Student: The target is copper resistance protein CopC from a Chthoniobacterales bacterium.

Target sequence: MSHLSALAAALTLLALQTSALAHSTLDRSEPKDGAILKELPNEIRIWFTEPIKVGLSTVEARNEAGHQIDRQDLRADKKEPVLVSLSLLPNLGVGTYRVSWTAVAQDMHVSKGSYSFRITP

Starting nanobody, numbered sequentially: QVQLVETGGGLVQPGGSLRLSCTASGFISSNAVFTWYRQAPGKQRELVAVIHSSNGKTNYTDSVRGRFTISRDNTKNMVYLQMNSLKPEDTAVYYCNVDADDSWGQGTQVTVSS

Backbone model:
Amino acid sequence: MSHLSALAAALTLLALQTSALAHSTLDRSEPKDGAILKELPNEIRIWFTEPIKVGLSTVEARNEAGHQIDRQDLRADKKEPVLVSLSLLPNLGVGTYRVSWTAVAQDMHVSKGSYSFRITP
Amino acid sequence: QVQLVETGGGLVQPGGSLRLSCTASGFISSNAVFTWYRQAPGKQRELVAVIHSSNGKTNYTDSVRGRFTISRDNTKNMVYLQMNSLKPEDTAVYYCNVDADDSWGQGTQVTVSS
């Protein structure tokens, strides 16, 4: 097998991995899962593995006491179809925050997930 | 943990109608996403309909669009599926779900047979 054949196999495996995790799965987020922040974020951003139907989907951010601390304004990015944003309330305190989502993909697949980040002094 | 109970299934002739009910108990967010699925013998479970609790938006798989209606009773934590113009291919066990939870109810059997 040539070097090109080995590279093609590796790329195929990466493509299969992303496809196998595909529908409405979280690709990445800002803040990322497990992030430890000193700066207060004003929004969260989530890139899904495929576009979601924002009007049928839910993304919520909550503090340790369970209070919702987002502005309930989930929106898709105009330029990046897989990117959604959710504004946060100002003056977030020190502590752990959990983001939870239920996503309805364009093909009607429904999935859920959650992640957390922490704000430190 | 959410607990789900599906009712309203039965045997019906083609062209008939049934109304399925889903009673959900436990904590349910005001933004919950409710779904109906169905599973025919030997087939994978497929999504049928979805409703978003807070904005009331709905969607349907193509094979039921125009024949099935998902709805929610905000006062009773109940979700319904009105099924009209039933066809033999609608025969399946129907399940509801909330927020893609891993827990499933028993489902309710719908059989469309002449």

Tutor: All structures and binding effects here are predictions from modelled interfaces, not measurements.

Student: What does Asp99Glu+Ala100Asp+Asp102Arg do to the starting nanobody, our reference?

Tutor: This mutant is predicted to be severely damaging. In the reference's CDR3 loop, Asp99 hydrogen-bonds to target Thr102, Ala100 rests against target Val110, Ser111 and Lys112, and Asp102 grazes that lysine. An arginine might repel the lysine, but the mutant has no reliable binding arrangement to inspect.

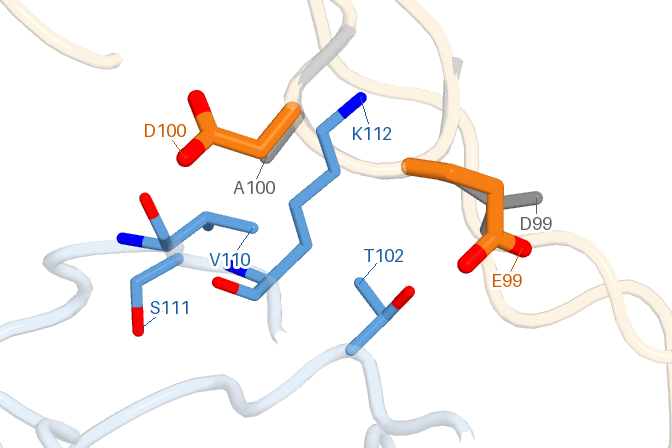
Ala100Asp and Asp99Glu are overlaid on the reference pose by target Thr102, Val110 and Lys112, with old side chains gray, new ones orange and target residues blue. Only one of the repeated predictions is pictured each time, with dashes for its possible hydrogen bonds; the discussion ignores those that don't recur across predictions.

Student: How about Ser29Thr+Asn31Gln+His52Phe?

Tutor: Heavy damage is predicted, with no dependable placement. In CDR1, Ser29 and Asn31 hydrogen-bond to target Glu60, while His52 in CDR2 bonds to target Thr58 and the backbone of target Ser57. Phenylalanine cannot make those histidine bonds, which may contribute.

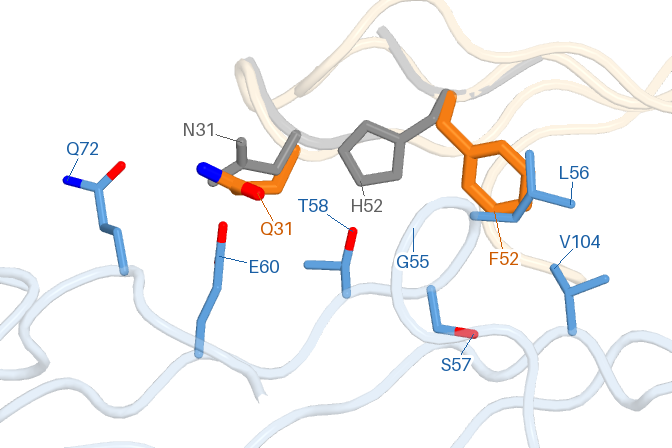
His52Phe and Asn31Gln are overlaid on the reference pose near target Ser57, Thr58 and Glu60.

Student: And Val33Phe+His52Thr+Lys57Thr?

Tutor: That is also predicted to be very damaging, and its position on the target is uncertain. The reference's Val33, in CDR1, sits against target Thr102, and its Lys57, in CDR2, against target Gly55. Phenylalanine may crowd the valine's site, and threonine may miss histidine's partners.

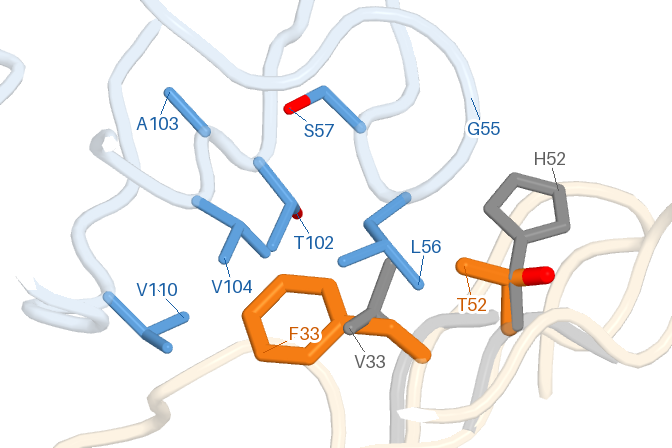
Val33Phe and His52Thr are overlaid on the reference pose beside target Leu56, Ser57 and Thr102.

Student: What happens with Val33Ser+Asn59Pro+Ala100Tyr?

Tutor: The combination is predicted to be strongly damaging. No trustworthy complex emerges, so the causes are guesses. Serine offers target Thr102 less nonpolar surface, tyrosine needs far more room than alanine, and proline could distort the CDR2 backbone where Asn59 meets target Met108.

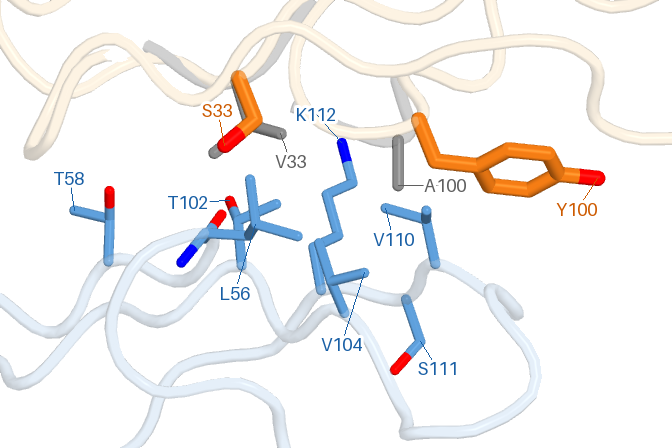
Ala100Tyr and Val33Ser are overlaid on the reference pose near target Thr102, Val110 and Lys112.

Student: What about Val33Tyr+His52Tyr+Asp101Glu?

Tutor: The prediction is severe damage, again without a settled arrangement. Glutamate keeps the charge that pairs binder Asp101 with target Lys112. I therefore suspect the bulky tyrosines, facing target Thr102 and the Leu56 to Thr58 stretch, though neither is tested alone.

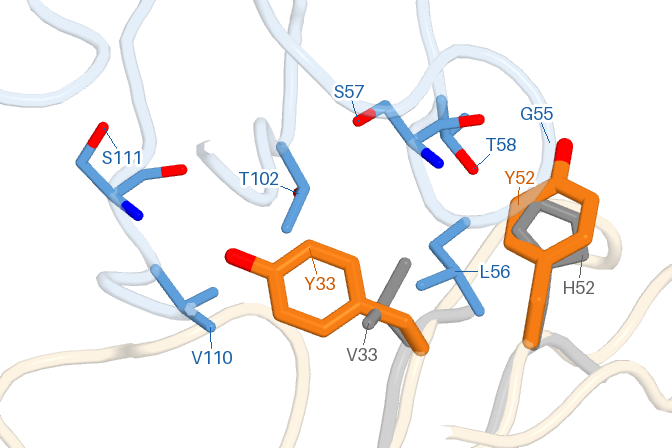
His52Tyr and Val33Tyr are overlaid on the reference pose by target Leu56, Thr58 and Thr102.

Student: How does Asn31Arg+Asn59Tyr+Asp101Leu fare?

Tutor: It is predicted to be highly damaging and cannot be placed reliably. Leucine cannot keep the salt bridge to target Lys112. Arginine might complement target Glu60, but may be too long where binder Asn31 nestles against target Thr58. The tyrosine's effect beside target Met108 is unknown.

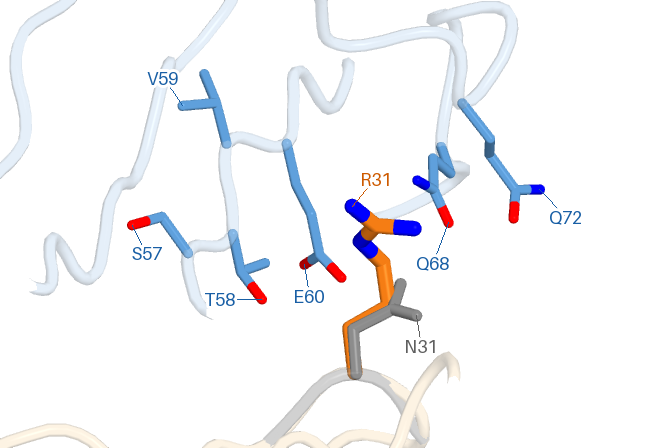
Asn31Arg is overlaid on the reference pose near target Thr58 and Glu60.

Student: What comes of Asn31Ser+Lys57Ile+Asp99Asn?

Tutor: This one is predicted to be advantageous and becomes the reference. Ser31 keeps the hydrogen bonds to target Thr58 and Glu60. Ile57 touches target Leu56 as well as Gly55, a plausible hydrophobic gain. That comes despite Asn99 losing the bond to target Thr102, and binder Leu47 and Val50 leaving target Val110 and Met108, respectively. The salt bridge to target Lys112 passes from binder Asp101 to Asp102.

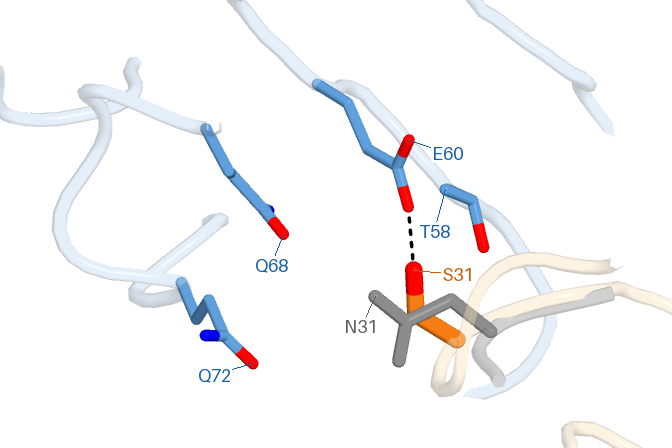
Asn31Ser is shown with target Thr58, Glu60, Gln68 and Gln72.

Student: What does Ser29Asn+Asn55Arg+Asp102Gln do from there?

Tutor: It is predicted to be tolerated, with little change, so the reference stays. Asn29 still bonds to target Glu60. In CDR2, Arg55 extends asparagine's bonding with the target Gly55 backbone to Val54 and Ser57, while binder His52 loses its bond to Ser57. Gln102 gives up target Lys112, but binder Asp101 resumes the salt bridge, perhaps compensating.

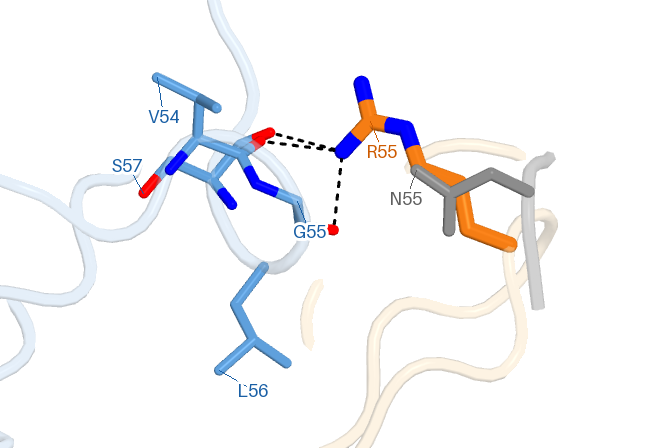
Asn55Arg is shown along target Val54, Gly55, Leu56 and Ser57.

Student: And Ala32Ser+His52Asn+Asn55Ser?

Tutor: These replacements are predicted to be advantageous and are carried forward. Asn52 trades histidine's bond to target Thr58 for one to the target Gly55 backbone, keeping its contacts with Leu56 and Ser57. Ser55 still bonds to Gly55, and Ser32 now brushes target Thr58. Small polar side chains may fit this exposed backbone more closely.

Elsewhere, binder Ser31 loses its bonds, while Ser29 gains target Arg62, Val33 gains target Thr58, and Val50 regains target Met108. No single replacement can take the credit.

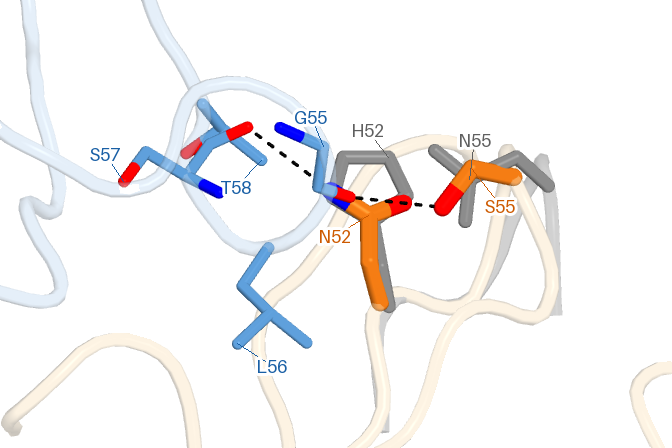
His52Asn and Asn55Ser are shown beside target Gly55, Leu56, Ser57 and Thr58.

Student: What about Phe34Trp+Ser54Gly+Asp101Asn?

Tutor: The mutant is predicted to be advantageous, making it the new reference. Contacts explain little here: binder positions 34 and 54 have no consistent partner before or after, and 101 only skims target Lys112 either way. Binder Ala100 gains a backbone hydrogen bond with Lys112 but leaves target Ser111, and binder Ser29 loses target Arg62. The benefit may come indirectly, through loop shape.

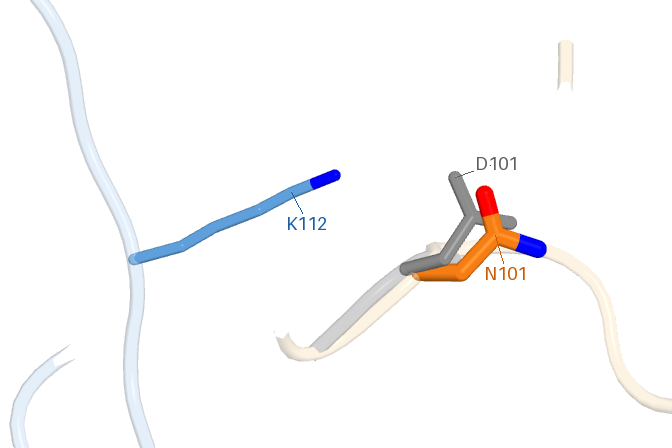
Asp101Asn is shown with target Lys112.

Student: How does Phe27Met+Ser55Ala+Asp102Asn compare?

Tutor: It is predicted to be damaging, so we keep the reference. Met27 loses the CDR1 phenylalanine's contact with target Arg62, Ala55 lacks the hydroxyl that bonded to target Gly55, and neutral Asn102 drops the salt bridge to target Lys112. Binder Asn52 and Ala100 also lose bonds, to target Leu56 and Lys112 respectively. Any of these losses could matter.

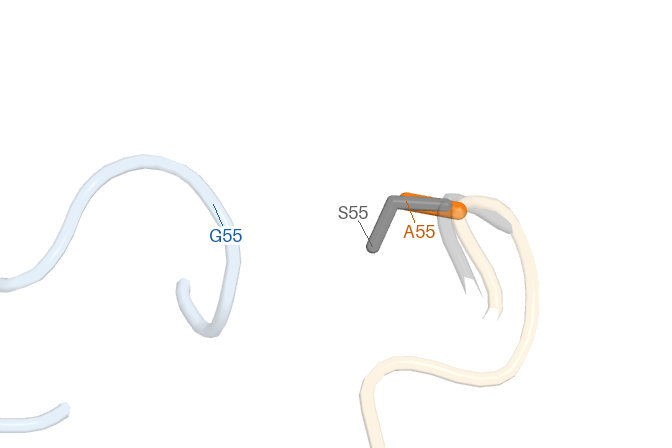
Ser55Ala is shown next to target Gly55.

Student: What happens with Ser29Leu+Val33Leu+Asn101Trp?

Tutor: Severe damage is predicted. Leu29 cannot hydrogen-bond to target Glu60, and binder Phe27 comes away from target Arg62. Leu33 keeps target Thr102 but swaps Ser57 and Thr58 for Leu56, Val104 and Val110, so added hydrophobic contact does not guarantee a better fit. Trp101, like the asparagine, scarcely reaches target Lys112.

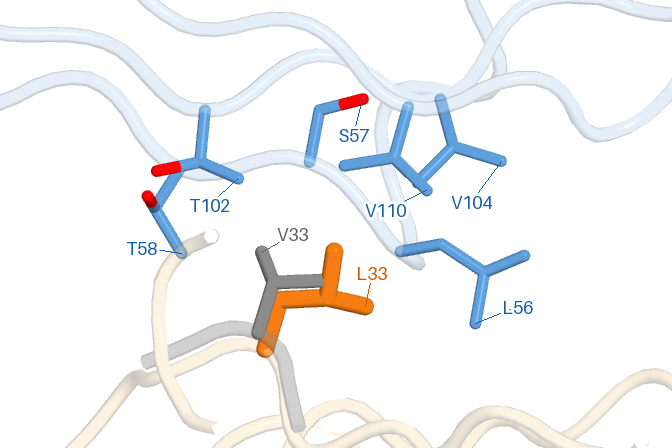
Val33Leu is shown among target Leu56, Thr58, Thr102, Val104 and Val110.

Student: And Ser32Asn+Asn52Thr+Ala100Val?

Tutor: This is predicted to be strongly damaging, leaving no credible arrangement. The reference's Asn52 bonds along the target backbone from Gly55 to Ser57, which branched threonine probably cannot reproduce. Asparagine also adds bulk near target Thr58, and valine near target Lys112, so the cause remains open.

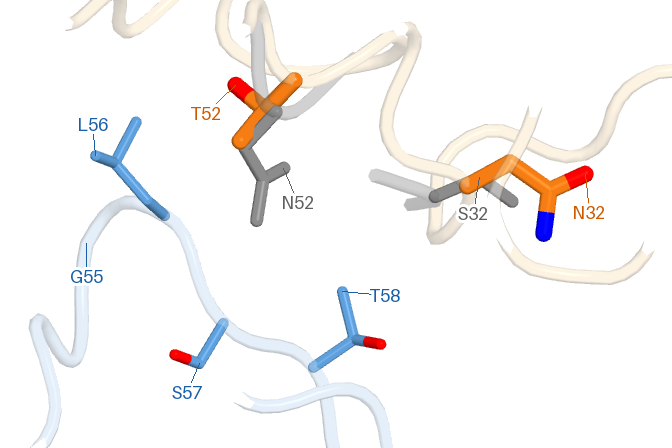
Asn52Thr and Ser32Asn are shown by target Gly55, Leu56, Ser57 and Thr58.

Student: What of Thr58Ile+Asn59His+Asn101Gln?

Tutor: It is predicted to be tolerated, about level with the reference, which stays. Each new side chain echoes the old: Ile58 in CDR2 grazes target Leu56, His59 leans on target Met108, and Gln101 brushes target Lys112. Binder Ser29 regains its bond to target Arg62, while Ala100 loses its bond to Lys112, possibly an even trade.

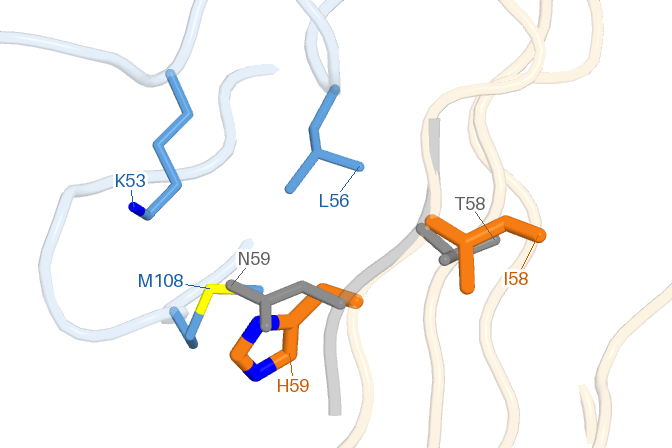
Asn59His and Thr58Ile are shown with target Lys53, Leu56 and Met108.

Student: How about Ser29Asn+Val33Trp+Asn99Phe?

Tutor: Those are predicted to be very damaging, and the binding position becomes uncertain. Asn29 kept the bond to target Glu60 in an earlier, tolerated mutant, so suspicion falls on the large rings. Both replace smaller residues facing target Thr58 and Thr102, where space may be short.

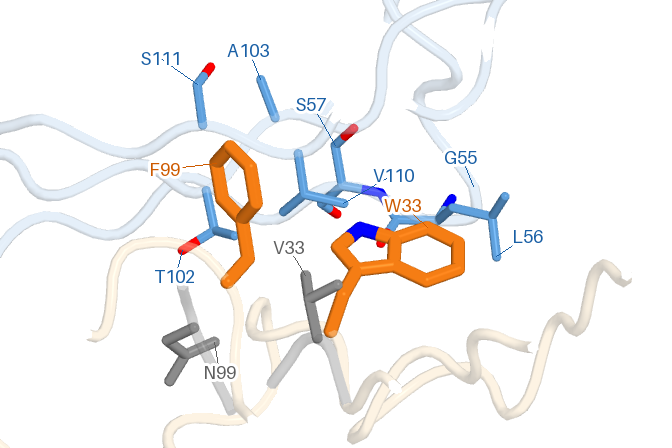
Val33Trp and Asn99Phe are overlaid on the reference pose near target Ser57, Thr102 and Val110.

Student: What does Val50Met+Asn59Tyr+Ala100Glu do?

Tutor: The set is predicted to be tolerated, with no clear gain, and is not adopted. Met50 in CDR2 keeps target Leu56 and Met108 and adds Val104, while Tyr59 keeps Met108. Glu100 retains the backbone bond with target Lys112 and reaches Val110, and binder Asn99 gains a bond to target Thr102. These sites evidently admit some larger side chains, so Asn59Tyr may not have caused the earlier damage.

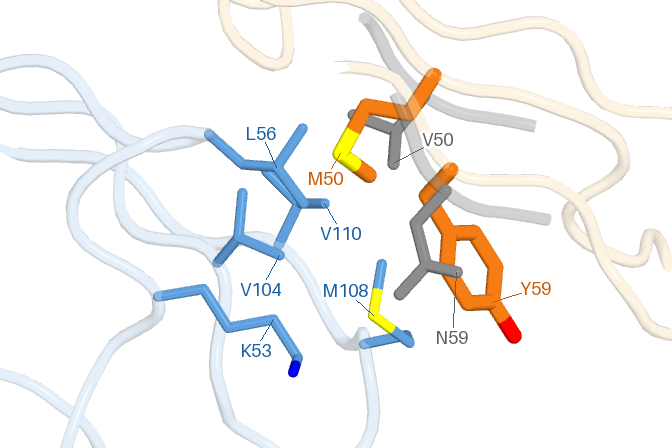
Val50Met and Asn59Tyr are shown against target Leu56, Val104 and Met108.

Student: And Val33Trp+Ser55Asn+Ala100Glu?

Tutor: This mutant is predicted to be severely damaging. The nanobody binds in a different pose: Trp33 leaves valine's site for target Gln106 and Asp107, Glu100 moves from target Lys112 to Lys53 and Val54, and Asn55 has no lasting partner. Glu100 was just tolerated and Asn55 served in the starting design, making tryptophan the likeliest cause.

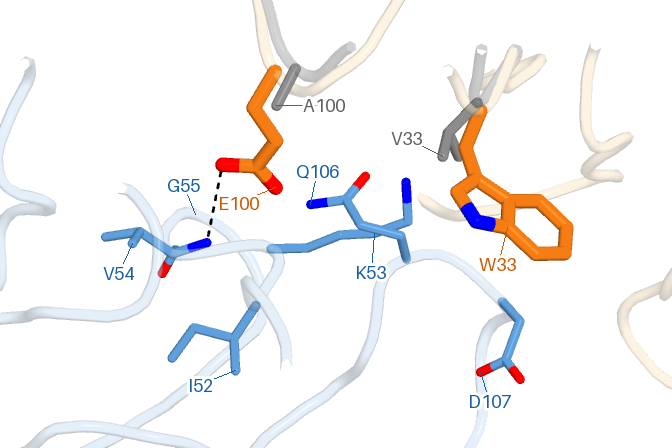
Ala100Glu and Val33Trp are shown near target Lys53, Val54, Gln106 and Asp107, with the old binder overlaid on the new pose.

Student: What about Phe27Ala+Val33Leu+Asp102Gly?

Tutor: It is predicted to be highly damaging. Ala27 loses the ring's contact with target Arg62, and Gly102 loses the salt bridge to target Lys112. Leu33 again shifts from target Ser57 and Thr58 toward Leu56, Val104 and Val110. Losing the same two contacts did less harm in a mutant that kept Val33, which hints that leucine adds to the damage.

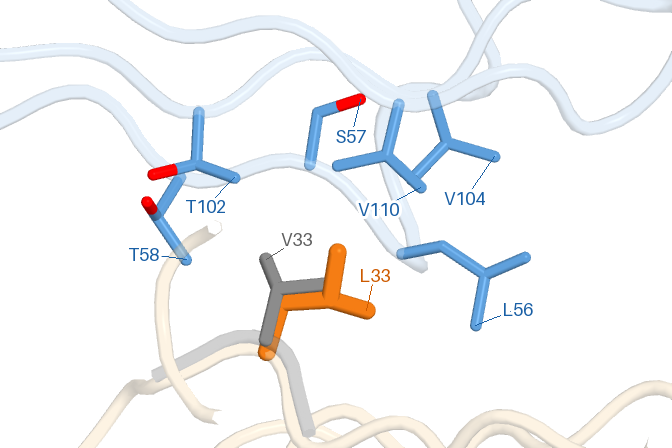
Val33Leu is shown with target Leu56, Ser57, Thr58, Thr102, Val104 and Val110.

Student: Which design is best overall?

Tutor: The current reference, combining Asn31Ser+Lys57Ile+Asp99Asn, Ala32Ser+His52Asn+Asn55Ser and Phe34Trp+Ser54Gly+Asp101Asn. It is predicted to bind far better than the start, with a confidently modelled interface.

Its sequence is: QVQLVETGGGLVQPGGSLRLSCTASGFISSSSVWTWYRQAPGKQRELVAVINSGSGITNYTDSVRGRFTISRDNTKNMVYLQMNSLKPEDTAVYYCNVNANDSWGQGTQVTVSS

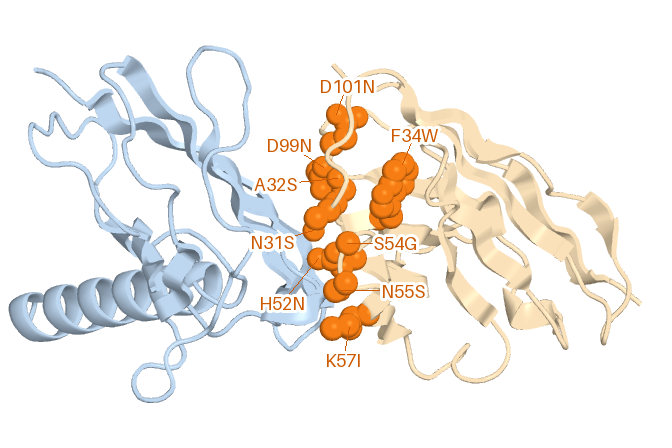
The final complex has the target in pale blue and the binder in pale orange, with side chains that differ from the start as orange spheres.

Student: So what does this target want from a binder?

Tutor: The predictions favor compact polar side chains, Asn52 and Ser55, bonding to the target backbone from Gly55 to Ser57. Around them, they favor nonpolar Leu47, Val50 and Ile57 covering target Leu56 and Met108, and valine at binder position 33 against target Ser57, Thr58 and Thr102.

On one flank, they favor a hydrogen-bond donor at binder position 29 for target Glu60, and Phe27 against target Arg62. On the other, target Lys112 suits a nearby aspartate, here Asp102, and a backbone bond from binder position 100. Binder positions 50, 58, 59 and 101 allow some variety.

They argue against replacing Val33, since every mutant that does so fares much worse, and against aromatic rings or threonine at binder position 52, or losing the charge partner for target Lys112. Because replacements always come in groups, these preferences remain inferences.